User: The target is PqqA binding protein: MSLPSLDSVPMLRRGFRFQFEPAQDCHVLLYPEGMVKLNDSAGEILKLVDGRRDVAAIVAALRERFPEVPGIDEDILAFLEVAHAQFWIELQ

The starting nanobody is: EVQLVESGGGLVQPGRSLTLSCAASGFTISSYTMGWYRQAPGKQRELVAAIRRGDTGYADSVKGRFTISRDNAKNSIYLQMNSLRPEDTALYYCAAFSAVLLEDYWGQGTQVTVSS

A model of the two together, with the target as the first chain:
Amino acid sequence: MSLPSLDSVPMLRRGFRFQFEPAQDCHVLLYPEGMVKLNDSAGEILKLVDGRRDVAAIVAALRERFPEVPGIDEDILAFLEVAHAQFWIELQ
Amino acid sequence: EVQLVESGGGLVQPGRSLTLSCAASGFTISSYTMGWYRQAPGKQRELVAAIRRGDTGYADSVKGRFTISRDNAKNSIYLQMNSLRPEDTALYYCAAFSAVLLEDYWGQGTQVTVSS
């Protein structure tokens, strides 16, 4: 599996819903048979997965918001690769 | 059992230096972004410094004064704090985070007080 291209546009696959869950005090991915609890880093990335902005735009937005976090582009790409492999997202 | 244990906090005079240490157990720090956060009373917790592999990042308020470092053999990170100011007074936390692993770990914090 290769890292996503910067020009690809990630989008949640149908059947998955991203939302904040007050009872869990975190963001989650919901699907018909269950739920994935997300940590803060994964939640911040998935907030920007909208089917409209490409990976480069996601990286740029998170670099601006978290300028003190080193290597954030590599972490975002690695997360999107895993999310794609887990069938949470599509890459267009 | 995962633990992050901070040490090295204390009361120091302005302009002095202090070194914080954070020892990790139950996981290997090399797979995570490691960071130092601080929280002053009534304020939100803020990221002060972070290290990932060999790259570092700092909040603007501490650049040039604070240095984060890592010792993989001791599974530990450090924060060298120079030229301390009263506004650096806070509870300092060690943290480890990974979006890929869906893991965030936090220490209990060590108090740094900078006062005459």
């Amino acid at each position: 599996m290769s890292l996503p291209s910067l020009d690809s546009v990630p989008m949640l696959r149908r059947g998955f819903r991203f939302q904040f869950e007050p009872a869990q005090d975190c963001h989650v991915l919901l699907y018909p048979e269950g739920m994935v609890k997300l940590n803060d880093s994964a939640g911040e990335i998935l907030k920007l997965v909208d089917g409209r902005r490409d990976v480069a735009a996601i990286v740029a937005a998170l670099r601006e918001r978290f300028p003190e976090v080193p290597g954030i582009d590599e972490d975002i790409l690695a997360f999107l690769e895993v999310a794609h492999a887990q069938f949470w997202i599509e890459l267009q | 059992e995962v633990q992050l244990v901070e040490s090295g906090g204390g009361l120091v005079q302005p302009g002095r230096s202090l070194t914080l240490s954070c020892a990790a157990s139950g996981f290997t720090i090399s797979s995570y972004t490691m960071g130092w956060y601080r929280q002053a009373p009534g304020k939100q917790r803020e990221l002060v410094a972070a290290i990932r592999r060999g790259d570092t990042g700092y909040a603007d308020s501490v650049k040039g004064r604070f240095t984060i470092s890592r010792d993989n053999a001791k599974n530990s990170i450090y924060l060298q704090m120079n030229s301390l100011r009263p506004e650096d007074t806070a509870l300092y936390y060690c943290a480890a985070f990974s979006a890929v692993l869906l893991e965030d770990y936090w220490g209990q914090g060590t108090q740094v007080t900078v006062s005459s």

Reply: Every structure and binding outcome here is predicted, and nothing is measured.

User: Numbering each chain sequentially, what do the binder substitutions p.Arg52Tyr, p.Asp55Leu and p.Asp104Asn do?

Reply: Computed binding goes down sharply, and no reliable complex emerges. In the starting binder, Arg52 in CDR2 forms salt bridges with target Glu74 and Asp75, Asp55 grazes target Pro70, and Asp104 in CDR3 hydrogen-bonds to target Asn39 and Asp40. Losing the salt bridges probably hurts, but this step cannot separate the substitutions.

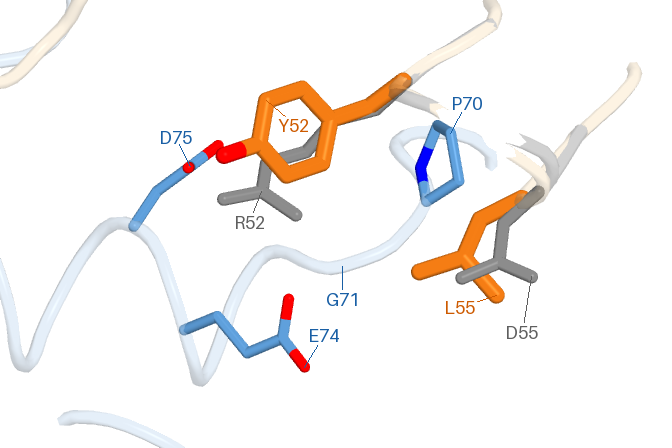
Binder p.Arg52Tyr and p.Asp55Leu are overlaid on the earlier pose near target Glu74 and Asp75, with old side chains gray, new ones orange and target residues blue. Throughout, dashed lines are the polar contacts of just the one model drawn; only those that persist from model to model count as bonds in the text.

User: What about p.Gly57Asn?

Reply: Predicted binding is greatly reduced. Gly57 in the binder's CDR2 lightly touches target Glu68 and Pro70, while the variant cannot be placed confidently. There may be no room for a side chain, or the loop may need glycine's flexibility.

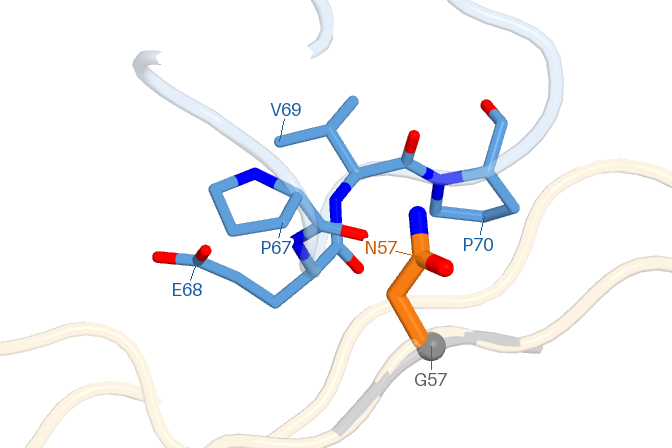
Binder p.Gly57Asn is overlaid on the earlier pose beside target Glu68 and Pro70.

User: And p.Arg52Val with p.Leu102Gln?

Reply: This is a much poorer predicted binder, with no dependable pose. Valine cannot reproduce binder Arg52's salt bridges, and glutamine puts a polar group where Leu102, in CDR3, rests against target Leu38. Either could be responsible.

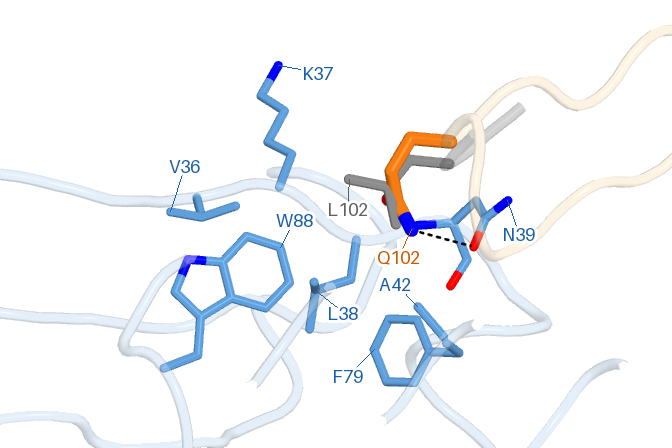
Binder p.Leu102Gln is shown near target Leu38, Phe79 and Trp88.

User: How does p.Leu102Phe fare?

Reply: Predicted affinity is lower. The ring retains contact with target Leu38 and reaches Ala42, Phe79 and Trp88, while binder Asp55 settles against target Pro70. However, binder Glu103 loses its backbone hydrogen bond to target Asn39. The bulkier residue may displace the loop, costing more than the added packing returns.

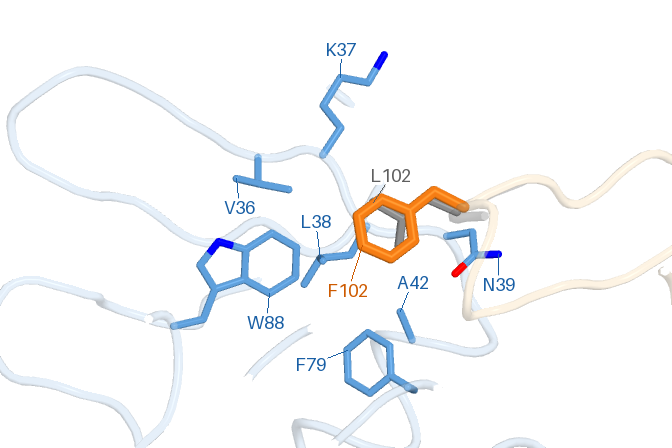
Binder p.Leu102Phe appears among target Leu38, Ala42, Phe79 and Trp88.

User: What happens with p.Thr33Ser, p.Ile51Asn and p.Arg52Asp?

Reply: Computed binding goes down steeply, leaving the pose uncertain. Binder Thr33 and Ile51 only brush target Asp75 and Pro70, respectively. Aspartate at 52 would face the target's acidic Glu74 and Asp75, so repulsion is plausible, though not isolated here.

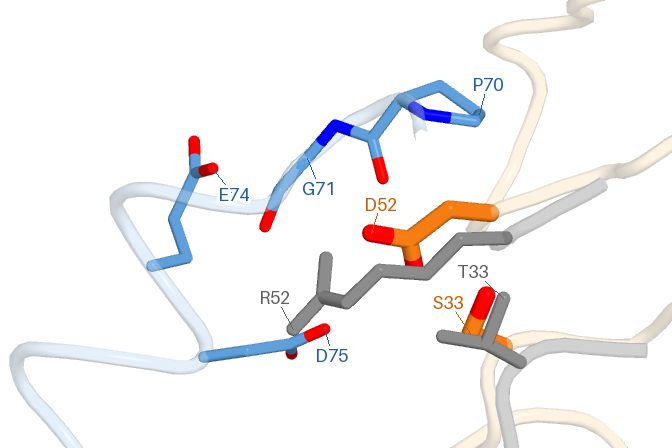
Binder p.Arg52Asp and p.Thr33Ser are drawn with target Glu74 and Asp75.

User: And p.Thr56Ile, p.Gly57Lys and p.Glu103Thr?

Reply: Together they are predicted to diminish binding greatly, so the starting design remains the current lead. Its Thr56 and Gly57 skim target Pro70, and its Glu103 bonds to target Asn39. The variant has no convincing placement, perhaps again because the glycine is gone.

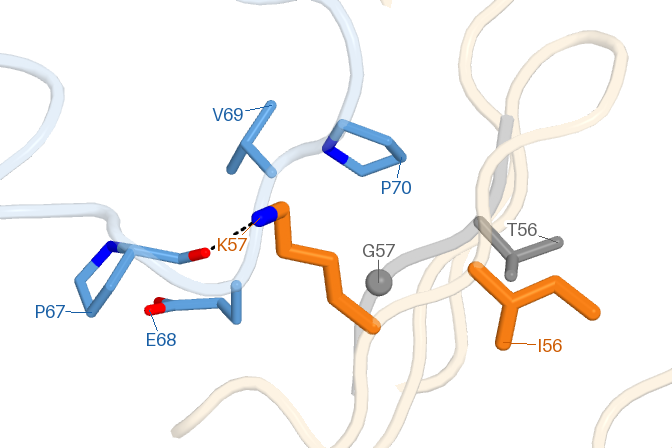
Binder p.Gly57Lys and p.Thr56Ile appear beside target Glu68 and Pro70.

User: What about p.Ser30Thr, p.Asp55Arg and p.Glu103Lys?

Reply: Predicted binding is improved, and all three enter the current lead. Binder Arg55 gains a salt bridge to target Glu74, where aspartate merely grazes target Pro70. Binder Lys103 preserves the backbone bond to target Asn39, binder Thr30 makes no steady contact, and binder Phe97 now presses against target Val69. Trading negative for positive charge plausibly suits this acidic surface, although no single substitution can take the credit.

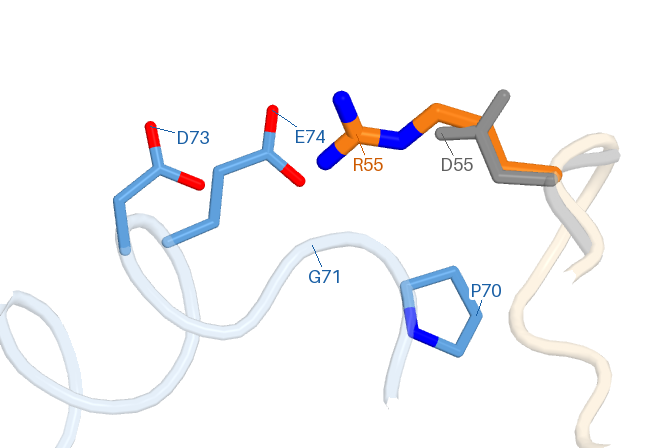
Binder p.Asp55Arg is shown with target Pro70, Asp73 and Glu74.

User: How do p.Ala50His, p.Arg52Lys and p.Asp104Asn fare?

Reply: Predicted affinity is far lower, without a trustworthy pose. Histidine may crowd target Pro70, which the binder's small Ala50 contacts. Lysine keeps the charge at 52 but lacks arginine's broad hydrogen-bonding head, and asparagine neutralizes 104. Their effects are entangled.

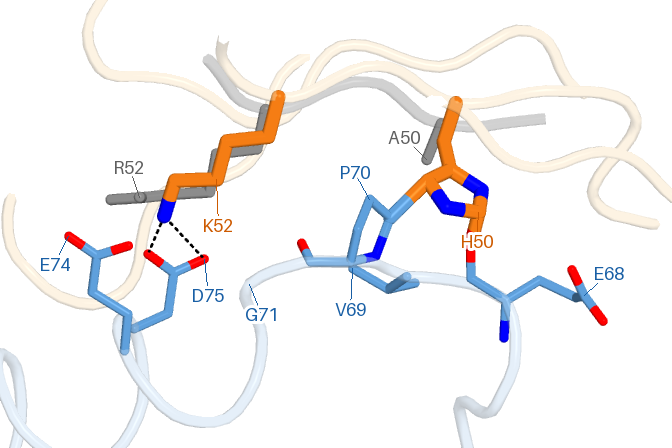
Binder p.Arg52Lys and p.Ala50His are drawn near target Pro70, Glu74 and Asp75.

User: And p.Asp104Asn alone?

Reply: Computed binding goes down sharply, and no clear pose remains. Binder Asp104 hydrogen-bonds to target Asn39 and the backbone of target Asp40, despite the latter's like charge. Asparagine would ease that repulsion, but the carboxylate's ability to accept hydrogen bonds seems to matter more. This could also account for both earlier steps containing this substitution.

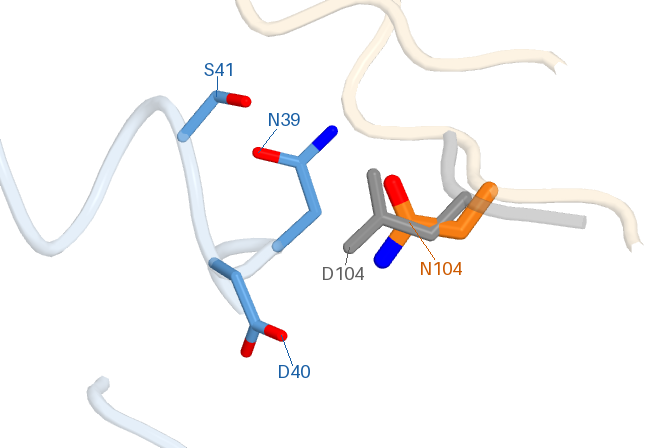
Binder p.Asp104Asn appears beside target Asn39, Asp40 and Ser41.

User: What does p.Phe97Trp do?

Reply: It is predicted to boost binding and joins the current lead. This CDR3 position still contacts target Val69. Elsewhere, binder Arg55 adds a salt bridge to target Asp73, and binder Ala99 adds a backbone hydrogen bond to target Ser41. The larger ring may seat both loops more favorably.

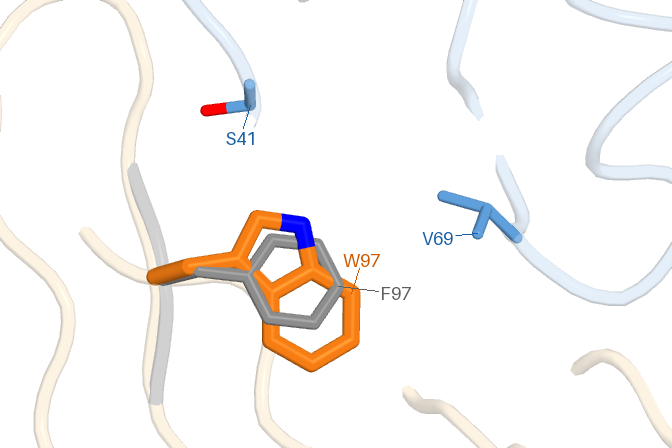
Binder p.Phe97Trp is shown with target Ser41 and Val69.

User: What about p.Ser31Asp?

Reply: Predicted binding is essentially unchanged, and the substitution is not kept. Neither residue at this CDR1 position steadily touches the target, which may be why the added charge is tolerated.

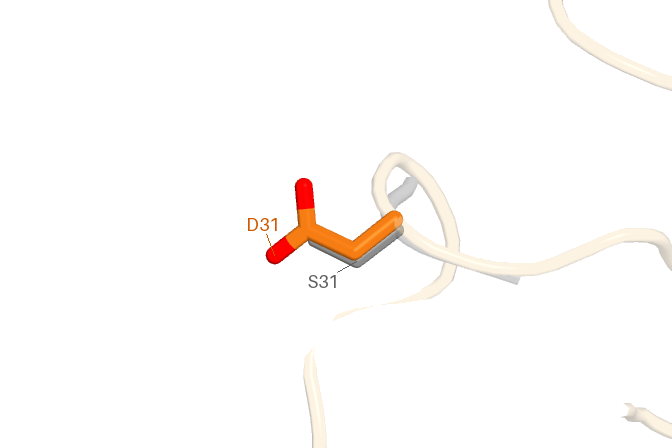
Binder p.Ser31Asp is shown with no target residue close enough to draw.

User: And p.Tyr58Phe?

Reply: Computed binding stays about level, so the current lead keeps tyrosine. Either ring only brushes target Glu68, suggesting that the hydroxyl contributes little.

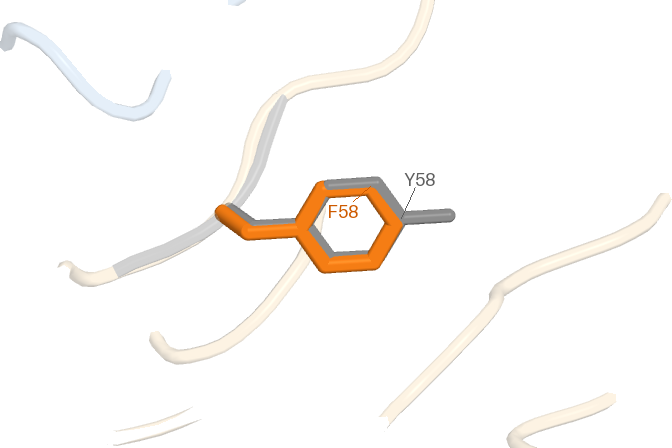
Binder p.Tyr58Phe appears with no target residue in drawing range.

User: What happens with p.Lys103Asn and p.Asp104Pro?

Reply: The result is a far poorer predicted binder that cannot be positioned reliably. Both original residues hydrogen-bond to target Asn39. Proline removes the carboxylate at 104 and constrains the backbone, which could also disturb the neighboring bond.

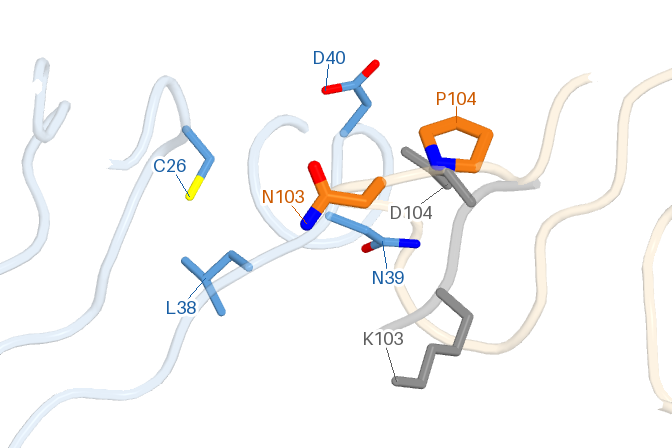
Binder p.Asp104Pro and p.Lys103Asn are overlaid on the earlier pose near target Asn39 and Asp40.

User: How about p.Arg55Glu, p.Thr56Ile and p.Lys103Leu?

Reply: Predicted binding is strongly reduced, and the pose is unresolved. Glutamate would replace binder Arg55's salt bridges to target Asp73 and Glu74 with likely repulsion. The other substitutions, near target Pro70 and Asn39, may contribute.

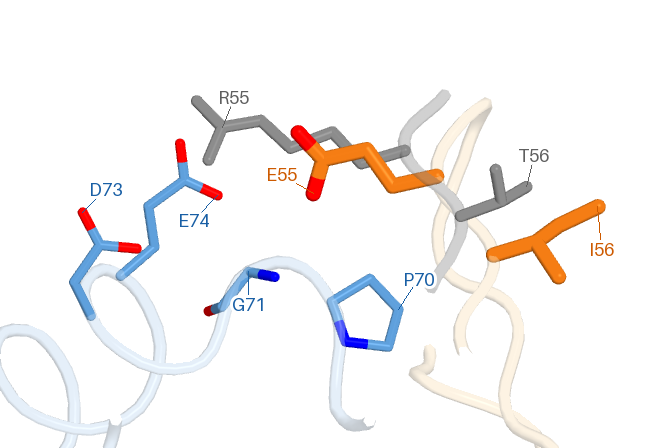
Binder p.Arg55Glu and p.Thr56Ile are drawn with target Pro70, Asp73 and Glu74.

User: And p.Tyr32Phe with p.Gly54Thr?

Reply: Computed binding goes up, and both pass into the current lead. Neither position, in CDR1 and CDR2 respectively, steadily contacts the target before or after. Binder Arg52 gains packing against target Gly71, while binder Arg55 approaches the like-charged target Arg63. These contacts do not clearly explain the gain.

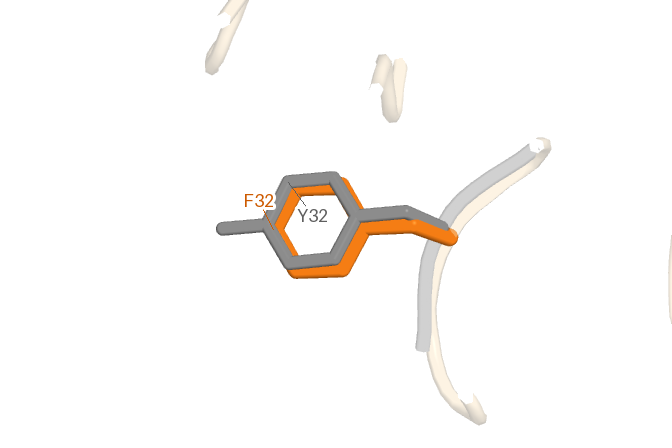
Binder p.Tyr32Phe is shown with no target residue near enough to include.

User: What do p.Ile51Leu and p.Ser98Thr do?

Reply: Predicted affinity is much lower. Binder position 51 still grazes target Pro70, and binder position 98 keeps its backbone bond to target Asn39. Binder Arg55 loses its packing against target Gly71, but that hardly explains so large a drop.

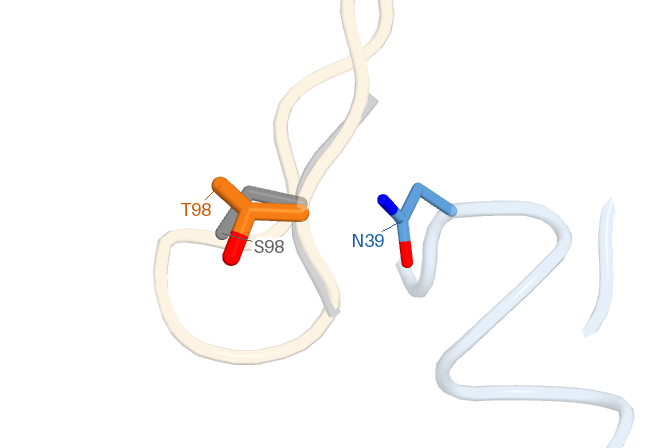
Binder p.Ser98Thr appears beside target Asn39.

User: What about p.Gly57His?

Reply: It is predicted to diminish binding severely. Glycine's light contact with target Glu68 and Pro70 gives way to an uncertain pose. As with asparagine and lysine, crowding or backbone strain is a reasonable inference.

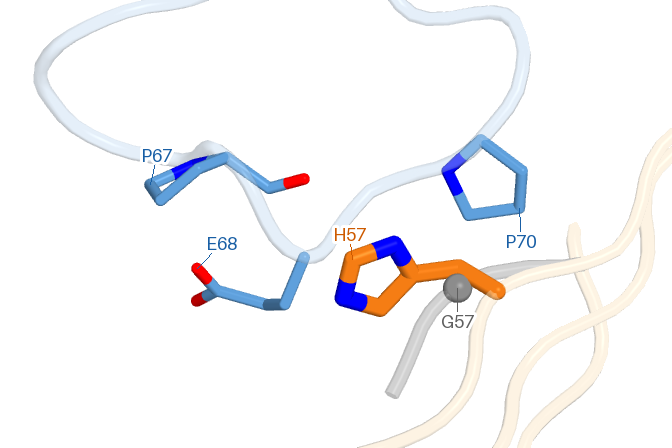
Binder p.Gly57His is drawn near target Pro67, Glu68 and Pro70.

User: Which design comes out best overall?

Reply: The design carrying p.Ser30Thr, p.Tyr32Phe, p.Gly54Thr, p.Asp55Arg, p.Phe97Trp and p.Glu103Lys. It is a far better predicted binder than the start, with a confidently modelled interface.

Its sequence is: EVQLVESGGGLVQPGRSLTLSCAASGFTITSFTMGWYRQAPGKQRELVAAIRRTRTGYADSVKGRFTISRDNAKNSIYLQMNSLRPEDTALYYCAAWSAVLLKDYWGQGTQVTVSS

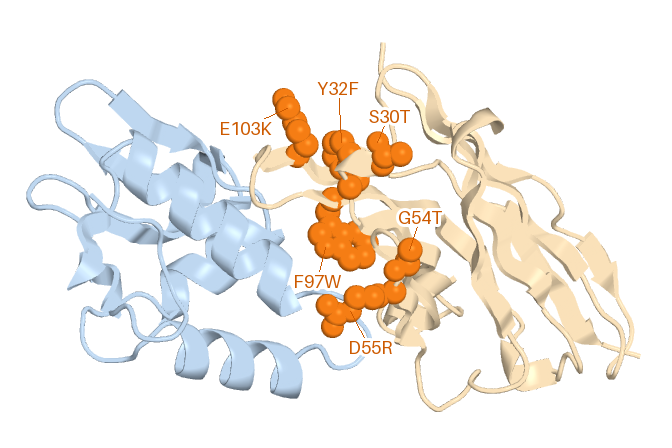
The whole final complex shows the target in pale blue, the binder in pale orange and side chains differing from the start as orange spheres.

User: What does this target want from a binder?

Reply: The predictions favor positive charge in CDR2 facing target Asp73, Glu74 and Asp75. Binder Arg52, Arg53 and Arg55 supply the salt bridges, with a supporting hydrogen bond from binder Thr33.

They also favor well-fitted nonpolar packing: binder Trp97 on target Val69, binder Ala50 on target Pro70, binder Ala99 and Val100 around target Phe79, and binder Leu102 on target Leu38. Target Asn39 anchors CDR3 through backbone bonds with binder Ser98 and Lys103 and a hydrogen bond with binder Asp104.

They argue against replacing binder Gly57 or Asp104, or enlarging Leu102 to phenylalanine. With less certainty, because the substitutions come in groups, they also disfavor replacing binder Arg52, putting an acid at 55, or altering Ile51 and Ser98 together.